The starting design is a nanobody that sits against the helices of a bacterial four helix bundle protein, touching it with all three CDR loops and part of the framework.

Target sequence: MDMVVQIYQLSTAFPNSEIYRLTSQITRAASSVPANIAEGHARGTTKIDFAHFLAIAKGSLMETETFLMLAVRLNNLTPEQANPTLSLITEISKMLTSLRYRILNN

Starting design: EVQLAESGGGLVEPGGSLRLSCAASGRTSDIVASGWGRQAPGKQRELVATILSVGLTTYVDSVKGRFTISRDNAKNTVYLQMNSLKPEDTAVYYCNAFWIANPEYLATSWGQGTQVTVSS

Residues are numbered sequentially along each chain, not by an antibody scheme. CDR1 hydrogen-bonds through its backbone to target R102, CDR2 covers a hydrophobic patch around target I37, M95 and L99, and CDR3 lies against target T46, K47 and F50. All three loops reach target H41. Every structure and outcome here is computed, and nothing has been measured. Each trial makes replacements in the incumbent, the best binder design so far, and is compared with it.

## Trial 1: Y105G

Y105G removes a CDR3 ring that only grazes target T45 and K47. The replacement is predicted to be neutral, and the incumbent stays. Glycine still brushes K47, so the ring appears to contribute little.

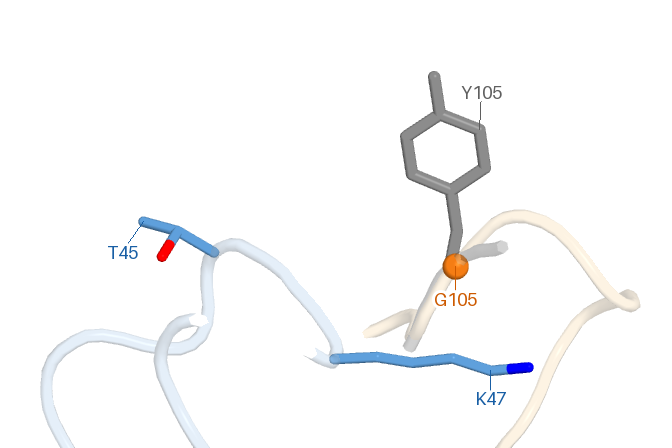
Y105G beside target T45 and K47, with the old side chain in gray, the new one in orange and target residues in blue. Throughout, dashed lines are the polar contacts of just the one model drawn; some don't hold up in repeat predictions, and the text doesn't count them.

## Trial 2: F98P

Binder F98, in CDR3, rests against target H41, G44 and F50 before its replacement by proline. The variant comes out ahead in the prediction and becomes the incumbent. Proline retains only the H41 contact, so packing does not explain the gain. A restrained backbone or relief from the bulky ring may contribute.

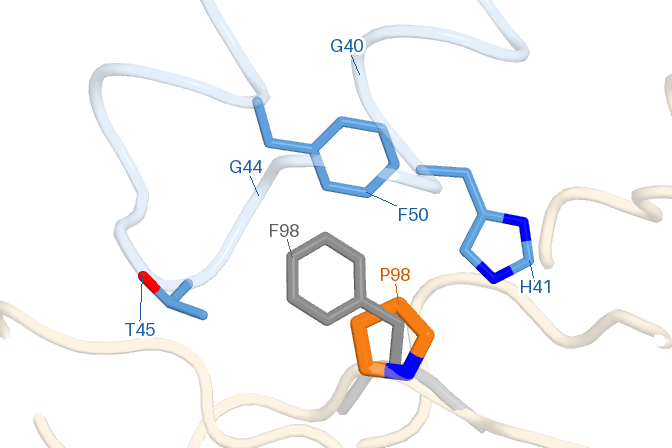
F98P with target G40, H41, G44, T45 and F50.

## Trial 3: T50E and L56V

Both replacements fall in CDR2, where T50 hydrogen-bonds to and lies against target H41, and L56 covers target I92, M95 and L96. Predicted affinity is far lower, and the pair is dropped. No reliable binding pose emerges. Glutamate may be too long and charged for the space beside H41, and valine has less reach than leucine, but their effects cannot be separated.

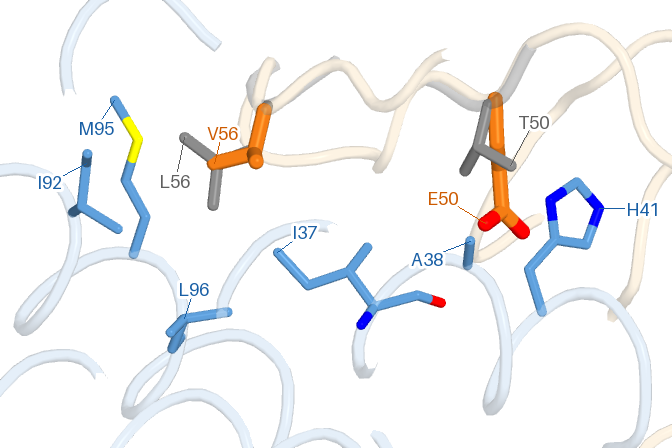
T50E and L56V, laid onto the earlier design's pose, with target I37, A38, H41, I92, M95 and L96.

## Trial 4: S53N

S53N enlarges a CDR2 serine that hydrogen-bonds to target R102 in the incumbent. It is predicted to be strongly deleterious and is not kept. The binder's placement becomes uncertain. Asparagine can also form hydrogen bonds, so the difficulty probably lies in size or geometry.

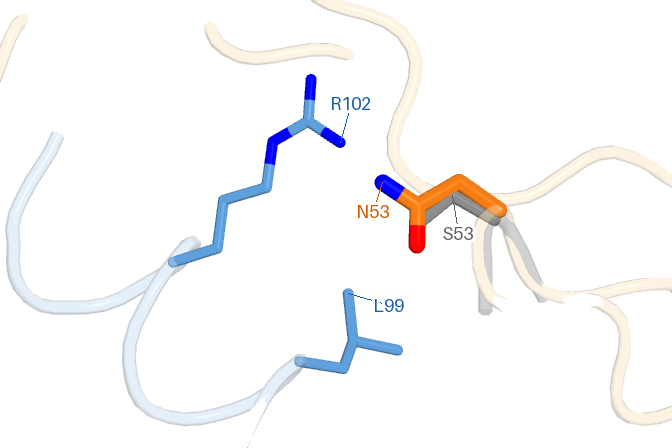
S53N with target L99 and R102.

## Trial 5: V32A and L106S

V32 in CDR1 contacts target F50 and I103, while L106 in CDR3 contacts target T46, K47 and F50. With alanine and serine in their places, the design falls far behind in the prediction and is discarded. It has no dependable pose. Both replacements strip hydrophobic surface from around F50, and either could be responsible.

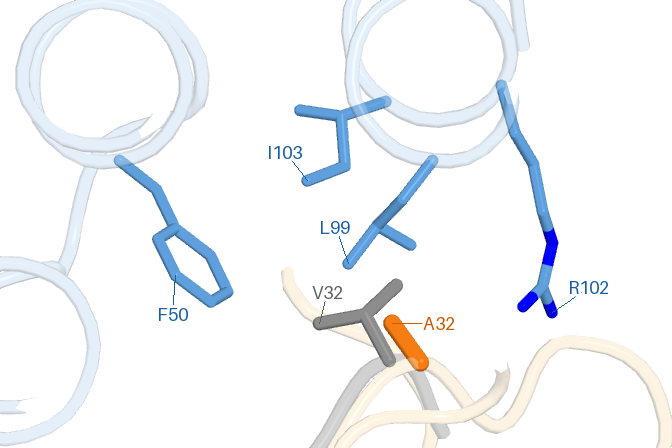
V32A, laid onto the earlier design's pose, with target F50, L99, R102 and I103.

## Trial 6: L106Q

Here binder L106 alone changes, placing glutamine where leucine meets target T46, K47 and F50. The variant is greatly inferior by the score and is set aside. Again the complex cannot be modelled with confidence. Since glutamine has comparable bulk, the site probably needs a nonpolar side chain, a reading that also fits the serine in trial 5.

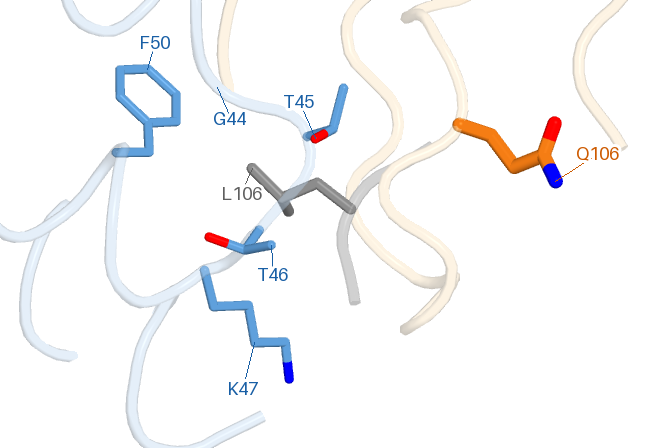
L106Q, laid onto the earlier design's pose, with target G44, T45, T46, K47 and F50.

## Trial 7: V32T and Y105T

Threonine replaces both binder V32, which lies against target F50 and I103, and binder Y105, which skims target T45, T46 and K47. The pair is predicted to be harmful, so the incumbent stands. Binder T32 keeps I103 but loses F50, and binder T105 just reaches K47. As Y105G was neutral, the hydroxyl at position 32 is the likelier cause, though it is not tested alone.

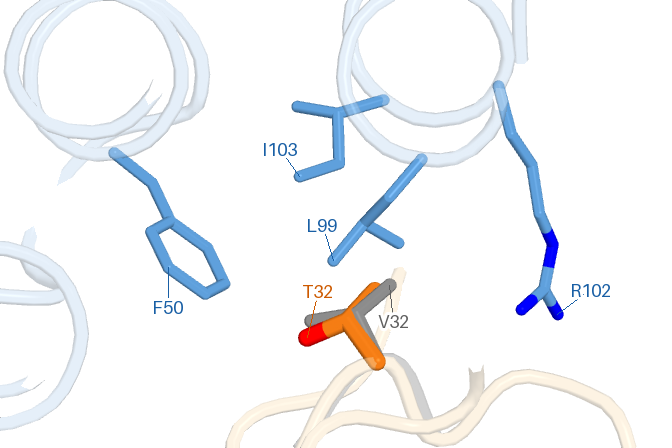
V32T with target F50, L99, R102 and I103.

## Trial 8: S34P and Y105Q

S34 in CDR1 makes marginal contact with target H41, as binder Y105 does with target T45, T46 and K47. Replacing them with proline and glutamine makes predicted affinity much lower, and neither is retained. No credible pose is found. Proline removes a backbone NH and could distort the strand at the end of CDR1, but the pairing leaves the cause open.

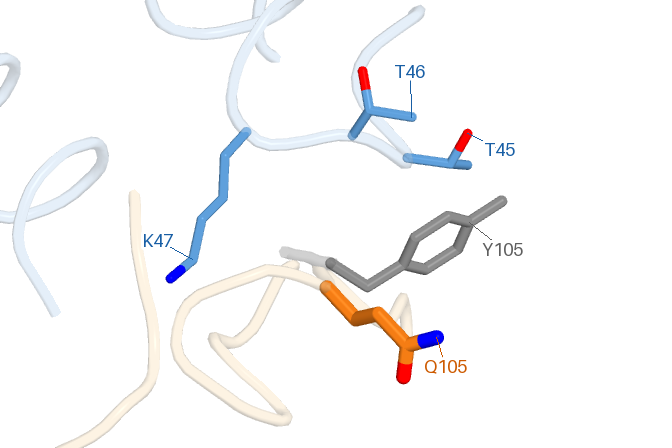
Y105Q, laid onto the earlier design's pose, with target T45, T46 and K47.

## Trial 9: P103E

P103E alters a CDR3 residue whose backbone hydrogen-bonds to target K47. The replacement is predicted to be beneficial and is carried forward. That bond persists, and neighbouring binder E104 gains a backbone-to-backbone hydrogen bond with K47. Removing proline may free the loop to make this pairing. Negative charge near the lysine could also help, although no salt bridge is seen.

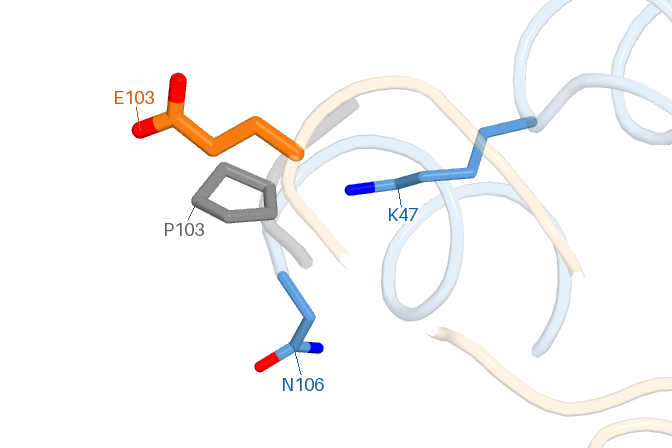
P103E with target K47 and N106.

## Trial 10: T58I

Isoleucine replaces T58, a CDR2 residue resting on target P34 and I37. The design comes out behind in the prediction and is not adopted. Binder I58 keeps both contacts and adds target M1, but binder L47 loses target A42 and binder L56 loses target L96. The larger side chain may nudge the binder out of its earlier fit.

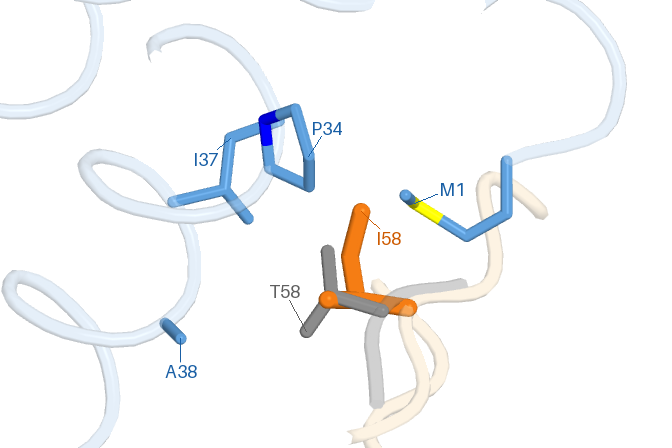
T58I with target M1, P34, I37 and A38.

## Trial 11: N96T

N96, at the base of CDR3, hydrogen-bonds to target H41 and is replaced by threonine. This is predicted to be very harmful, and asparagine stays. Threonine hardly reaches H41 and the bond disappears, probably because its hydroxyl sits closer to the backbone than the amide did.

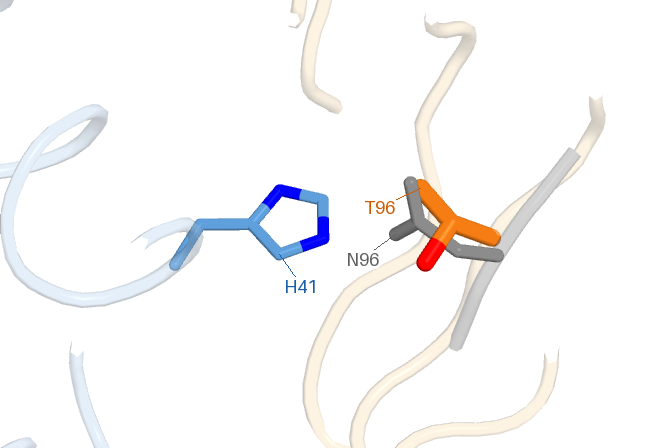
N96T with target H41.

## Trial 12: Y59R

Y59R puts arginine in place of a CDR2 tyrosine that leans on target M1. The variant is inferior by the score, leaving the incumbent unchanged. Arginine makes only faint contact with M1, and binder framework residue L47 shifts from target A42 to A38. A flexible, charged side chain may be a poorer partner for methionine than an aromatic ring.

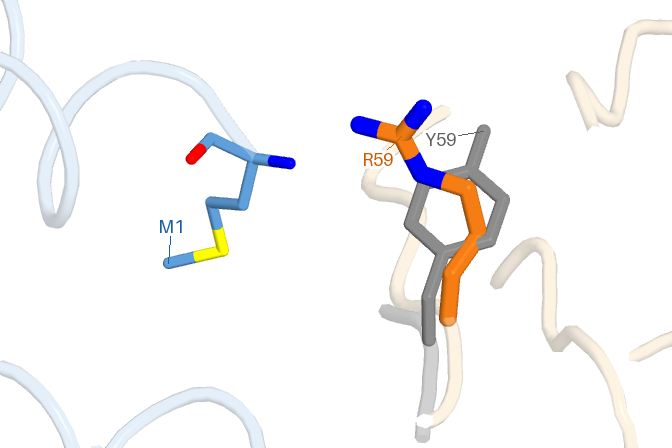
Y59R with target M1.

## Trial 13: L56Y

Binder L56, lying on target I92, M95 and L96, becomes tyrosine. Predicted affinity is higher, and the variant takes over as incumbent. The ring keeps I92 but trades M95 and L96 for target P34 and I37, while binder K64 gains a salt bridge with target D2. Tyrosine's length and flat face probably suit the span between the two helices.

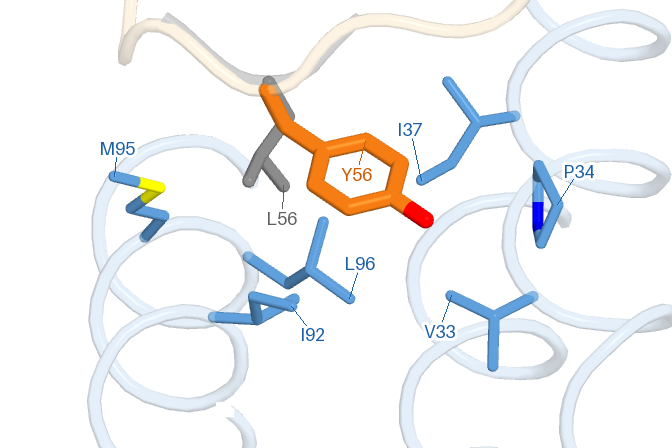
L56Y with target V33, P34, I37, I92, M95 and L96.

## Trial 14: P98L and Y105N

Leucine and asparagine replace two CDR3 residues: P98, which contacts target H41, and Y105, which now rests on target T46. The combination is superior by the score, and both replacements are kept. Binder L98 reaches target H41, G44 and F50, while binder N105 only grazes target T45, T46 and K47. Binder A33 gains contact with H41, whereas binder T58 loses target I37 and binder L106 loses G44. Leucine may recover the original phenylalanine's packing with less bulk, but neither replacement can be credited alone.

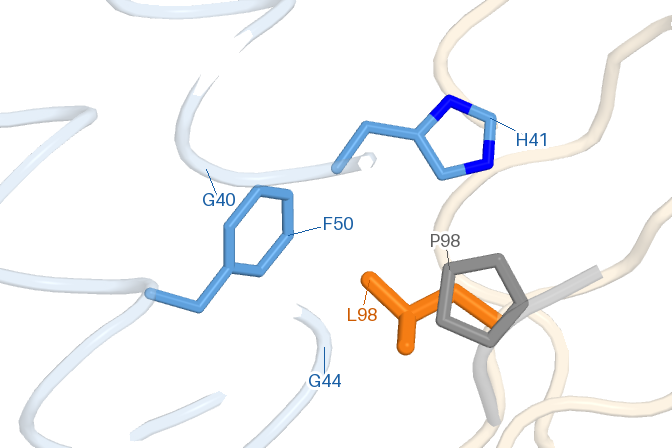
P98L with target G40, H41, G44 and F50.

## Trial 15: L52Y

L52Y enlarges a CDR2 side chain seated on target I37 and L99. The design ends up far behind in the prediction and is rejected. Tyrosine keeps both contacts, adds target F50 and H41, and hydrogen-bonds to the latter. Binder V32, V54 and I100 pick up target R102, S98 and N106, respectively. However, V32 loses target F50 and L99, and binder A33 loses H41, suggesting that the ring crowds CDR1 out of place.

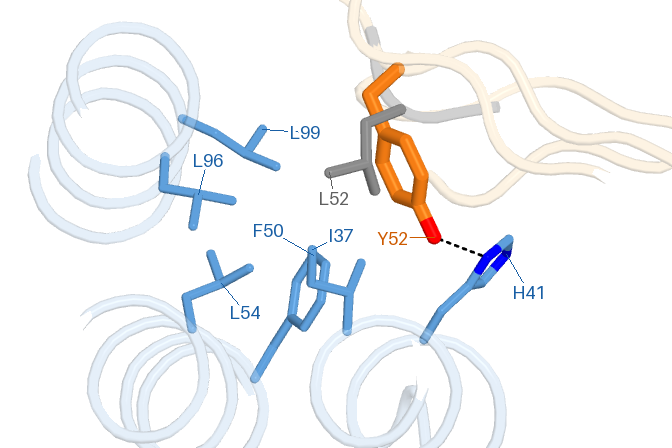
L52Y with target I37, H41, F50, L54, L96 and L99.

## Trial 16: I100V

I100V shortens a CDR3 side chain that lies against target K47. It is predicted to be harmless but brings no clear gain, so isoleucine remains. Valine preserves the contact, and the extra carbon seems dispensable.

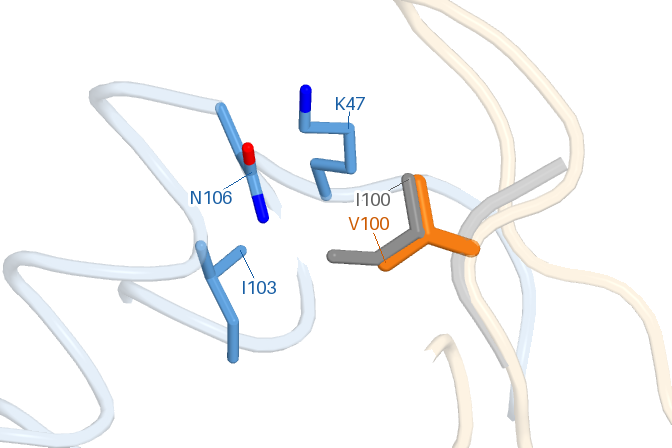
I100V with target K47, I103 and N106.

## Trial 17: D30N

D30N removes the charge from a CDR1 residue on the fringe of target R102. Predicted affinity is essentially unchanged, and the incumbent is retained. Asparagine makes the same slight contact, suggesting that the charge matters little here.

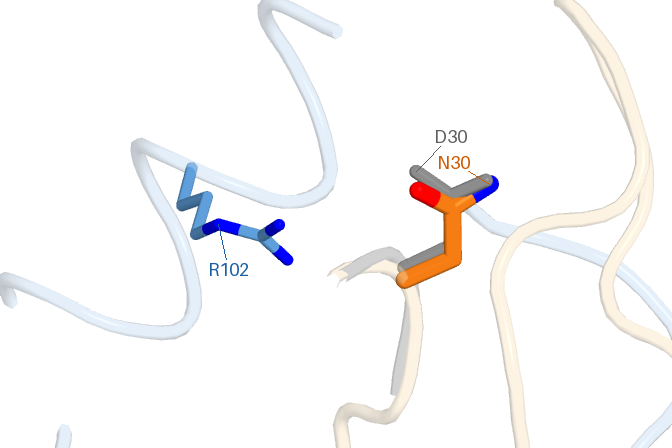
D30N with target R102.

## The best design

The best design comes from trial 14 and differs from the start by L56Y, F98L (by way of proline), P103E and Y105N. It is far ahead of the starting design in the prediction, and its interface is modelled with confidence.

Final sequence: EVQLAESGGGLVEPGGSLRLSCAASGRTSDIVASGWGRQAPGKQRELVATILSVGYTTYVDSVKGRFTISRDNAKNTVYLQMNSLKPEDTAVYYCNALWIANEENLATSWGQGTQVTVSS

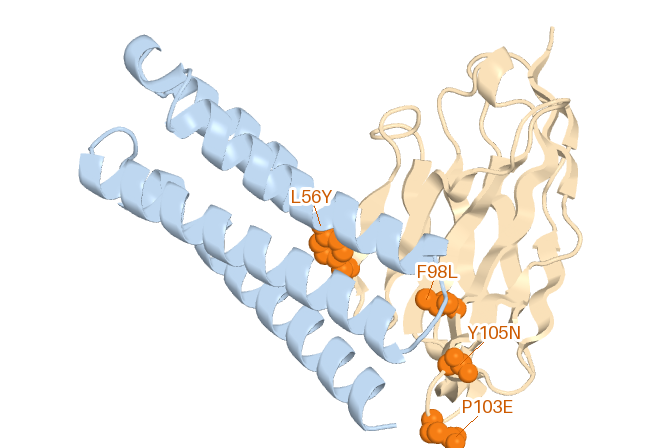
The final complex, with the target in pale blue, the binder in pale orange and side chains that differ from the start as orange spheres.

## What the target favors

Around target H41, the predictions favor hydrogen bonds from binder N96 and T50, with leucine alongside at binder position 98, although the T50 and L98 evidence comes from paired replacements. Target F50 is best served by nonpolar neighbours, notably binder L106 and probably V32. On the hydrophobic patch, the predictions favor leucine at binder position 52, against target I37 and L99, and tyrosine at position 56, spanning target I37 and I92. Binder T58 and Y59 are preferred to the alternatives tried.

Target R102 pairs with the CDR1 backbone and a small serine at binder position 53. Target K47 pairs with the CDR3 backbone, where glutamate at position 103 is favored over proline. Binder positions 30, 100 and 105 each tolerate the single replacement tested there.

The predictions argue against polar side chains next to target F50, shortening binder N96, and added bulk at binder positions 52, 53 and 58. A side chain that gains contacts can still lower predicted affinity, apparently by displacing its neighbours.